# Fitting a helical minibinder to an R3H domain-containing protein

The site on this target, an R3H domain-containing protein from Bacteria candidate phyla, mixes aromatic and aliphatic side chains with charged and polar ones. A binder had to cover the greasy surface without stranding the charges around it. The starting design was a 69-residue minibinder that used mainly its first helix, with help from its third.

Target sequence: MNQEVKDFLQQMVKDFFAEWPVRPEIDLEETDSVIVLRVQTGRDFMFIQPNPQPVLALQHLWRVILKNRFPDLTHKLVVDIGNFRDNQQKTIDKLVLEAILTIKVSGNAVHLAPMSSFERRLVHSKVAEEEGFTSGSEGVGVDRHVVIRVSGK

Starting binder: MSEEEYRELLKKIYRGTWRVIKKELEFMGIDTEELEKKYEEIMNSSKDLAEFLRAMTELFEEAVEEFKQ

Predicted complex (target, then binder):
């Protein structure tokens, strides 16, 4: 997609969220046939998941507006508005619980893949909720990662 | 979440939606006065949640038809 289309989509999202208390994080991804507009807005949209109708209506409307402004554009717009922080937490929760299961079977500490300092904080927090397990960070820079083990060794 | 908290979230979503619609219709030179009156009537109404959702859906479907002209 050209820069004019990208600029238009980013501005449309900013206009939609103009009165919201947080600035949206916008990510655009393109294939030959699809433009994926990902918008991270904090926790507010988590409540839409059981009833997706407001988000689907929004996607339909944004598709119509995009087609009107760029009639030669052949891509289909897909809109993904979500709670980025909650999704990240769910991913971390799964990693920690899988590591704990591995430790229960093997007895050996588990070294997680390198991750950001924020992600490491989420891991430590989740491990602290699990009785009998502890965690620490190892490595430097891009190699820094969390190790999970049985408490007291 | 309470029904009241969910209704307030929907109102924020619909306010943002209307902001985008109004801007685009005005860019096309279309008079938005009648649609805006309907929008305000629904936003200020005391409809139950299901009626509120249905009324807003119908309003935005009407607005979408303006883009097809």
């Amino acid at each position: 997609m050209n820069q004019e289309v990208k600029d238009f989509l980013q501005q449309m999202v900013k206009d939609f969220f103009a009165e919201w208390p947080v600035r949206p994080e916008i990510d655009l991804e393109e294939t030959d046939s699809v433009i994926v507009l990902r918008v991270q807005t904090g926790r507010d949209f988590m409540f839409i998941q059981p009833n997706p109708q407001p988000v689907l209506a929004l996607q339909h409307l944004w598709r119509v507006i995009l087609k009107n402004r760029f009639p030669d554009l052949t891509h289909k717009l897909v809109v993904d508005i979500g709670n980025f922080r909650d999704n990240q937490q769910k991913t971390i929760d799964k990693l920690v619980l899988e590591a704990i299961l591995t430790i229960k079977v093997s007895g050996n500490a588990v070294h997680l893949a390198p991750m950001s300092s924020f992600e490491r904080r989420l891991v430590h927090s989740k491990v602290a909720e699990e009785e009998g397990f502890t965690s620490g960070s190892e490595g430097v820079g891009v190699d820094r990662h969390v190790v999970i083990r049985v408490s007291g060794k | 979440m309470s029904e009241e908290e969910y209704r307030e979230l929907l109102k924020k979503i619909y306010r943002g939606t209307w902001r985008v619609i109004k801007k685009e219709l005005e860019f096309m030179g279309i008079d938005t006065e009648e649609l805006e009156k309907k929008y305000e009537e629904i936003m200020n109404s005391s409809k139950d949640l299901a009626e509120f959702l249905r009324a807003m859906t119908e309003l935005f479907e009407e607005a979408v038809e303006e883009f097809k002209q």

All structures and effects on binding here are a model's predictions, and none was measured. Mutations always refer to the binder, and each mutant was compared with the parent, the best design up to that point.

## Helix 1 and its polar partners

The first mutant combined M1→Y and K23→A. M1 had no stable contact with the target, while K23 formed a salt bridge with target D15. The predicted effect on binding was strongly unfavorable. The tyrosine found no lasting partner, and the alanine could not reach D15. Losing the salt bridge was the likelier cause, although the two mutations were not separated.

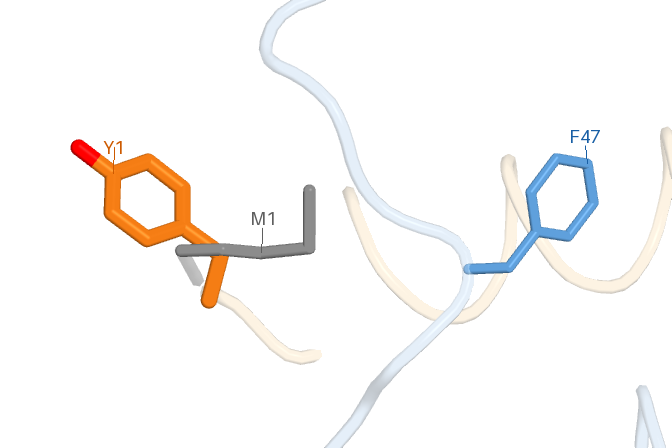
M1→Y near target F47, with the old side chain in gray, the new one in orange and target residues in blue. Dashes in these pictures mark polar contacts in a single prediction; the text follows the consensus of the predictions, so the two can differ.

E24→R reversed the charge of a residue that lay against target F8 and I65 and paired with target R69. When it was introduced into the parent, predicted binding declined sharply. The model could no longer place the binder reliably. An arginine facing R69 would probably replace attraction with repulsion.

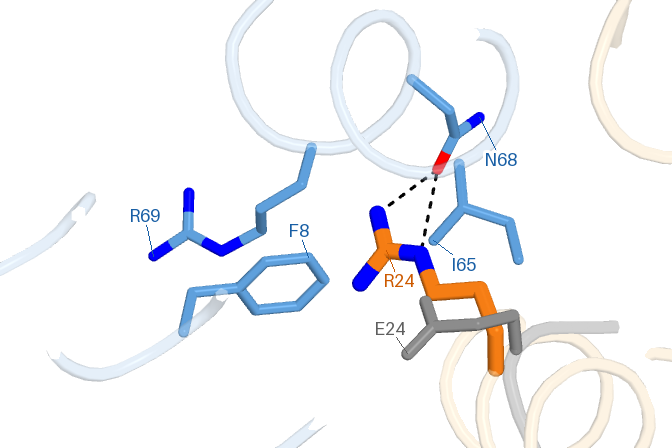
E24→R with target F8, I65, N68 and R69.

G16→W came with M28→S. The glycine only grazed target F16, and the methionine rested on target N68. Per the model, the pair probably lowered affinity a great deal. No dependable binding arrangement emerged. Tryptophan may have been too large for the space beside the glycine, though shortening M28 could also have contributed.

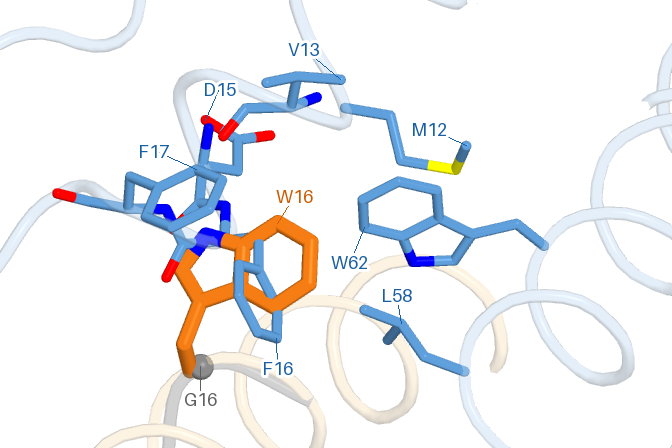
G16→W, overlaid on the parent's pose, with target M12, D15, F16, L58 and W62 among the residues drawn.

The binder was next changed by L9→K and I21→R. L9 had leaned on target W20 and F47, and I21 on target L61. What followed for predicted binding was impairment. The lysine formed a salt bridge with target D44, but the arginine scarcely reached L61. The binder shifted, with helix 3 gaining contacts to target Q53, P54 and A57 and losing those to target V64. Placing charges on two hydrophobic patches apparently cost more than the salt bridge returned.

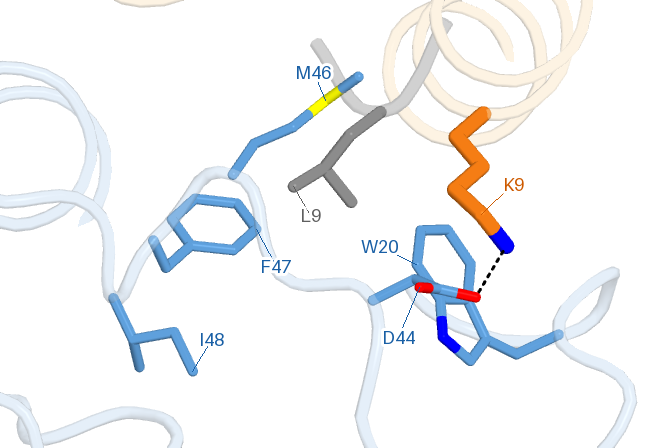
L9→K with target W20, D44, M46, F47 and I48.

G16→F, made alone, put a ring where the glycine had just brushed target F16. Its computed effect on binding was highly unfavorable. As with tryptophan, the model found no convincing placement. An aromatic residue here was thus enough to disrupt the modelled complex, probably because the helix sat too close to the target to admit it.

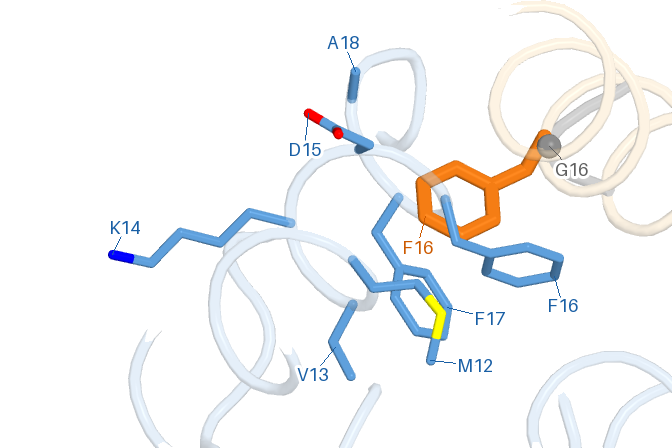
G16→F, overlaid on the parent's pose, beside the target stretch from M12 to A18.

Y6→M was paired with R19→K. Y6 lightly touched target N51 and P54. R19 lay along target D15, A18 and E19, with a hydrogen bond to the D15 backbone and a salt bridge to E19. With both mutations in the parent, modelled binding fell steeply. The methionine held no contact, the lysine only skimmed the arginine's partners, and binder E24 left target F8. Lysine kept the charge but perhaps lacked the reach and hydrogen-bonding range of a guanidinium group; its share of the loss was not isolated.

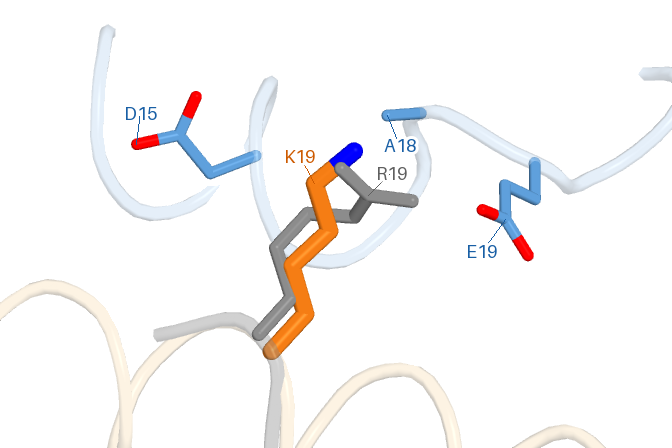
R19→K with target D15, A18 and E19.

E24→L and L53→I altered, respectively, the glutamate that met target F8, I65 and R69 and a helix 3 residue with no persistent target contact. The model suggested that affinity dropped greatly. The new leucine retained only F8, and the isoleucine remained out of contact. The binder moved, drawing its Y6 and L9 toward target P54 while its R19 slipped off target D15 and A18. Position 24 plausibly needed a polar group for R69, although an effect of L53→I on the fold could not be excluded.

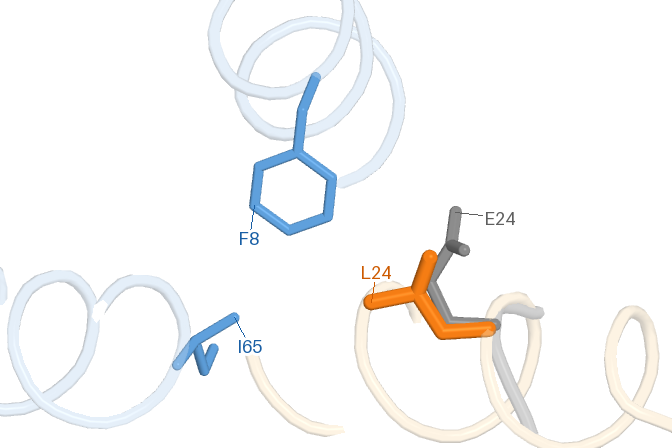
E24→L, with the parent overlaid on the new pose, beside target F8 and I65.

Y6→L alone replaced the tyrosine that grazed target N51 and P54. The predicted result was impaired binding. Leucine made no steady contact, and binder L9 lost target W20. Since methionine had not reached the target either, the tyrosine may have helped seat this end of the helix, though its faint contacts explained little.

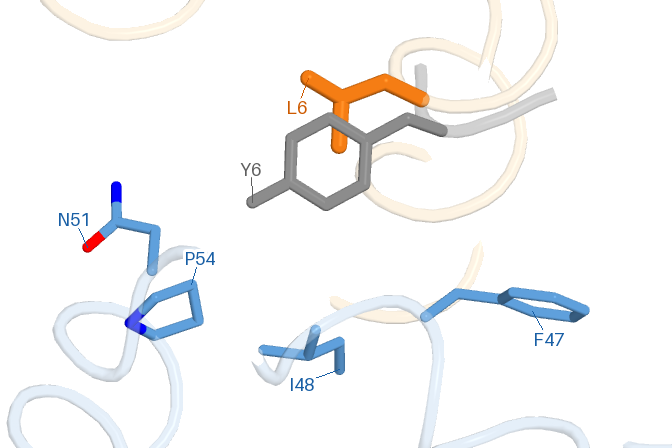
Y6→L with target F47, I48, N51 and P54.

## Where helices 1 and 3 meet target I65

E24→Q and F67→I were made together. E24 touched target F8 and I65 and bridged to target R69, while F67, on helix 3, covered target V64 and I65. The predicted effect on binding was favorable, and this mutant became the parent. Glutamine stayed on I65 and hydrogen-bonded to target N68 and R69. Isoleucine kept both partners of the phenylalanine, binder K68 gained target V64, and binder L9 lost target W20.

An amide can both donate and accept hydrogen bonds, which may suit the neighboring asparagine and arginine better than either a leucine or a positive charge. Neither mutation was tried alone, so the credit belonged to the pair.

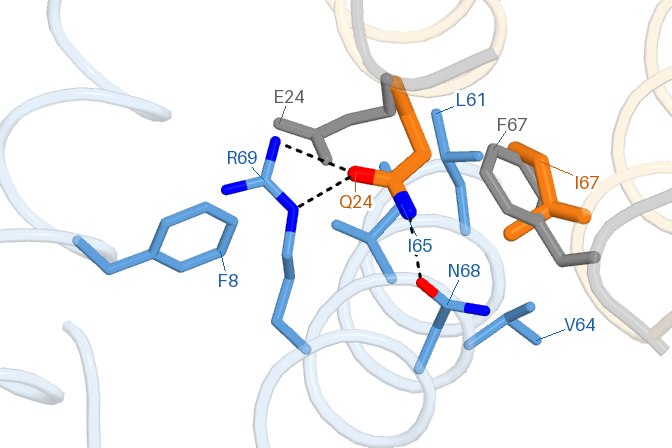
E24→Q and F67→I with target F8, L61, V64, I65, N68 and R69.

## The first turns of helix 1 and the target's aromatic residues

K12→L removed the charge from a residue that lay on target W20 and formed a salt bridge with target D44. When it was introduced into the new parent, predicted binding held steady. Leucine kept W20 but gave up the salt bridge, while binder M1 and L9 lost target F47 and I48, respectively. The hydrocarbon part of the lysine may have mattered more than its charge. The parent was retained.

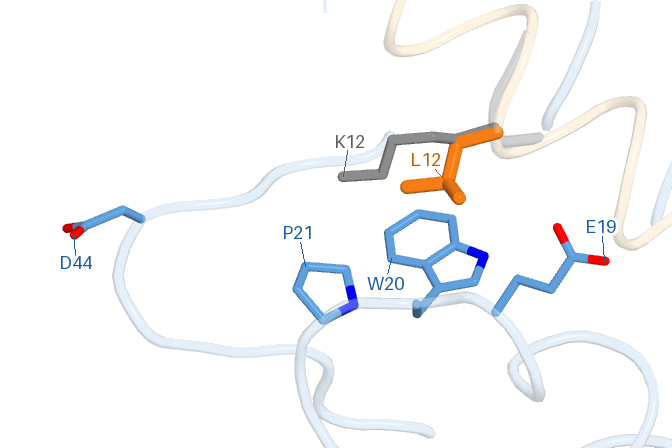
K12→L with target E19, W20, P21 and D44.

M1→Q changed the terminal residue, which in this parent rested on target F47. Per the model, it probably did not alter affinity appreciably. Glutamine kept that contact, binder Y6 gained a hydrogen bond to target N51, and binder L9 regained target W20. These additions brought no evident advantage, and the mutation was not kept.

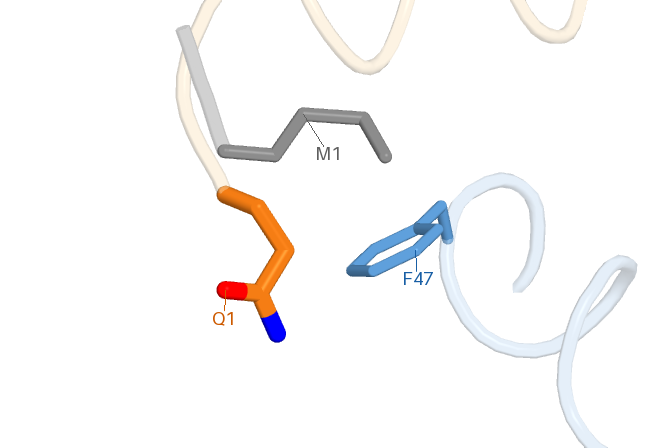
M1→Q beside target F47.

The binder was then changed by L9→M, at a leucine that now touched target D44 and I48. No net effect on binding was predicted. Methionine settled on target F47 instead, and binder K12 lost its salt bridge to D44. One hydrophobic contact seemed to substitute for another, and the parent stayed.

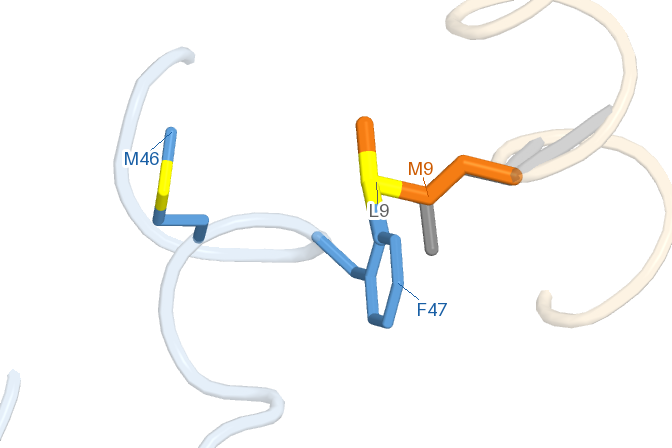
L9→M, with the parent overlaid on the new pose, beside target M46 and F47.

I13→F enlarged a residue whose partner in this parent was target F45. Its computed effect on binding was favorable, and the mutant became the parent, still carrying Q24 and I67. The ring reached target F16, F45, I48, P54, V55 and L58. Binder L9 also regained target W20, and binder V64 met target H60. Phenylalanine probably filled a hydrophobic pocket that isoleucine had left partly empty. Unlike binder position 16, one turn along the helix, this position appeared to have room for a ring.

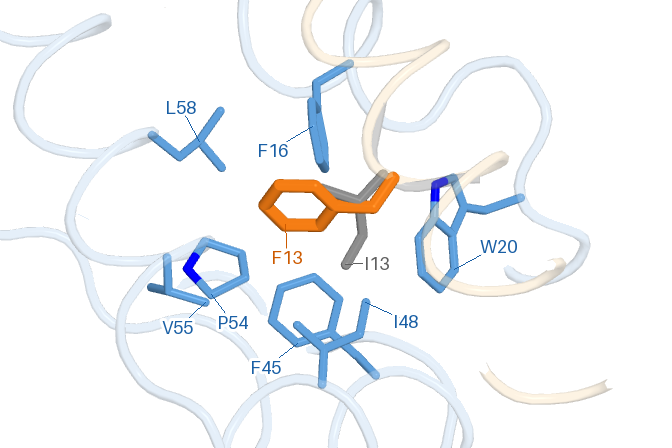
I13→F with target F16, W20, F45, I48, P54, V55 and L58.

L9→F was combined with L59→F. L9 lay against target W20, D44 and I48, and L59, on helix 3, had no regular target contact. With both in the parent, modelled binding stayed about level. The ring at position 9 met target W20, M46 and F47, while that at 59 made no lasting contact. Binder F13 lost target F45 and I48, and binder M1 lost F47. The added bulk may have merely redistributed the packing, and neither mutation was carried forward.

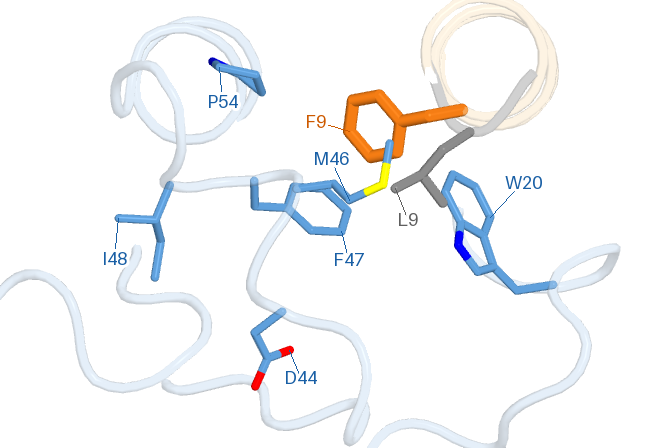
L9→F with target W20, D44, M46, F47, I48 and P54.

M1→P was tried with K12→L, replacing residues that touched target F47 and W20, respectively. The model indicated little change in affinity. Proline let go of F47, and leucine lay on target E19 and W20. The binder shifted: its F13 exchanged target P54 for W20, and its Q24 gained target F8 but lost the hydrogen bond to target N68. The terminal contact looked dispensable, and position 12 again tolerated leucine. The parent stood.

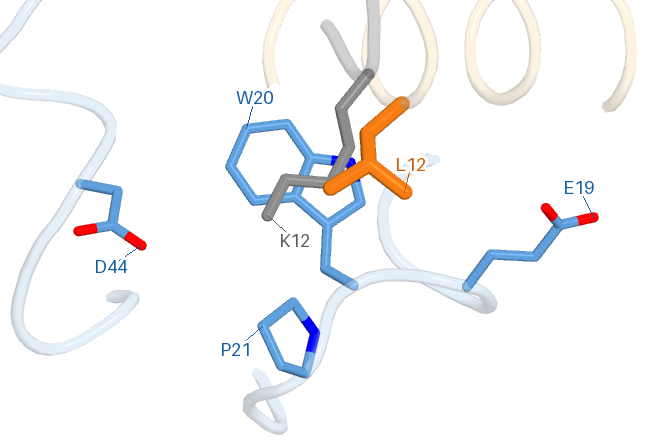
K12→L with target E19, W20, P21 and D44.

## The contact with target L61

I21→A trimmed the side chain that rested on target L61. What followed for predicted binding was no net effect, and the parent was kept. Alanine lost L61 and the binder moved, bringing its K12 and R15 against target E19 while its F13 left target P54 and L58. New contacts may have offset the losses. The earlier decline with L9→K and I21→R therefore probably reflected more than the absence of isoleucine.

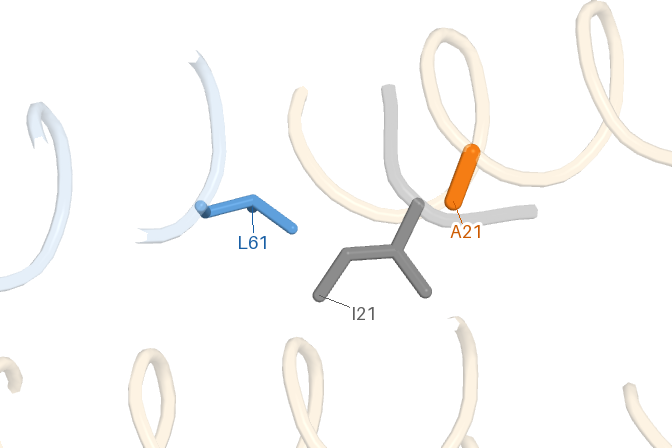
I21→A beside target L61.

## The resulting interface

The best design carried I13→F, E24→Q and F67→I. It was predicted to bind far better than the starting design, and its interface was modelled with confidence.

Final binder: MSEEEYRELLKKFYRGTWRVIKKQLEFMGIDTEELEKKYEEIMNSSKDLAEFLRAMTELFEEAVEEIKQ

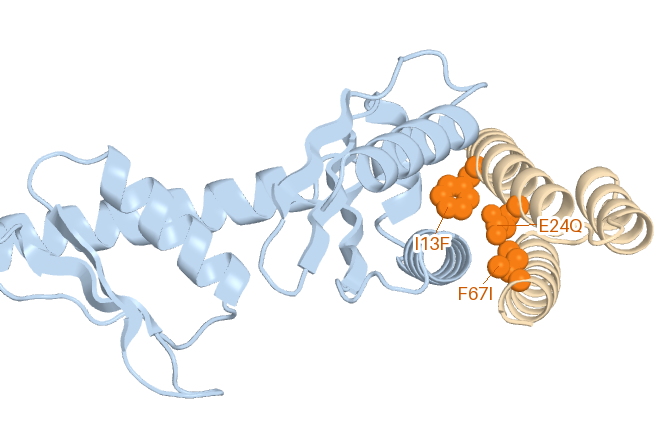
The whole final complex, with the target in pale blue, the binder in pale orange and the side chains that differ from the start as orange spheres.

For this target, the predictions favored an aromatic residue at binder position 13, in the pocket lined by target F16, F45, I48, P54, V55 and L58, together with glycine at binder position 16. They favored a neutral amide at binder position 24, facing target N68 and R69, paired with isoleucine at 67 against target V64 and I65. Binder V20 and V64 supplied further hydrophobic contact but were never varied.

The predictions also supported keeping binder Y6, as well as R19 and K23 opposite target E19 and D15, although the evidence for those two came from double mutants. Binder position 9 accepted several hydrophobic residues, and positions 1, 12 and 21 allowed some latitude. The changes to avoid, by the same predictions, were an aromatic ring at binder position 16, a positive charge at 24, probably leucine there too, and positive charges at 9 and 21 together.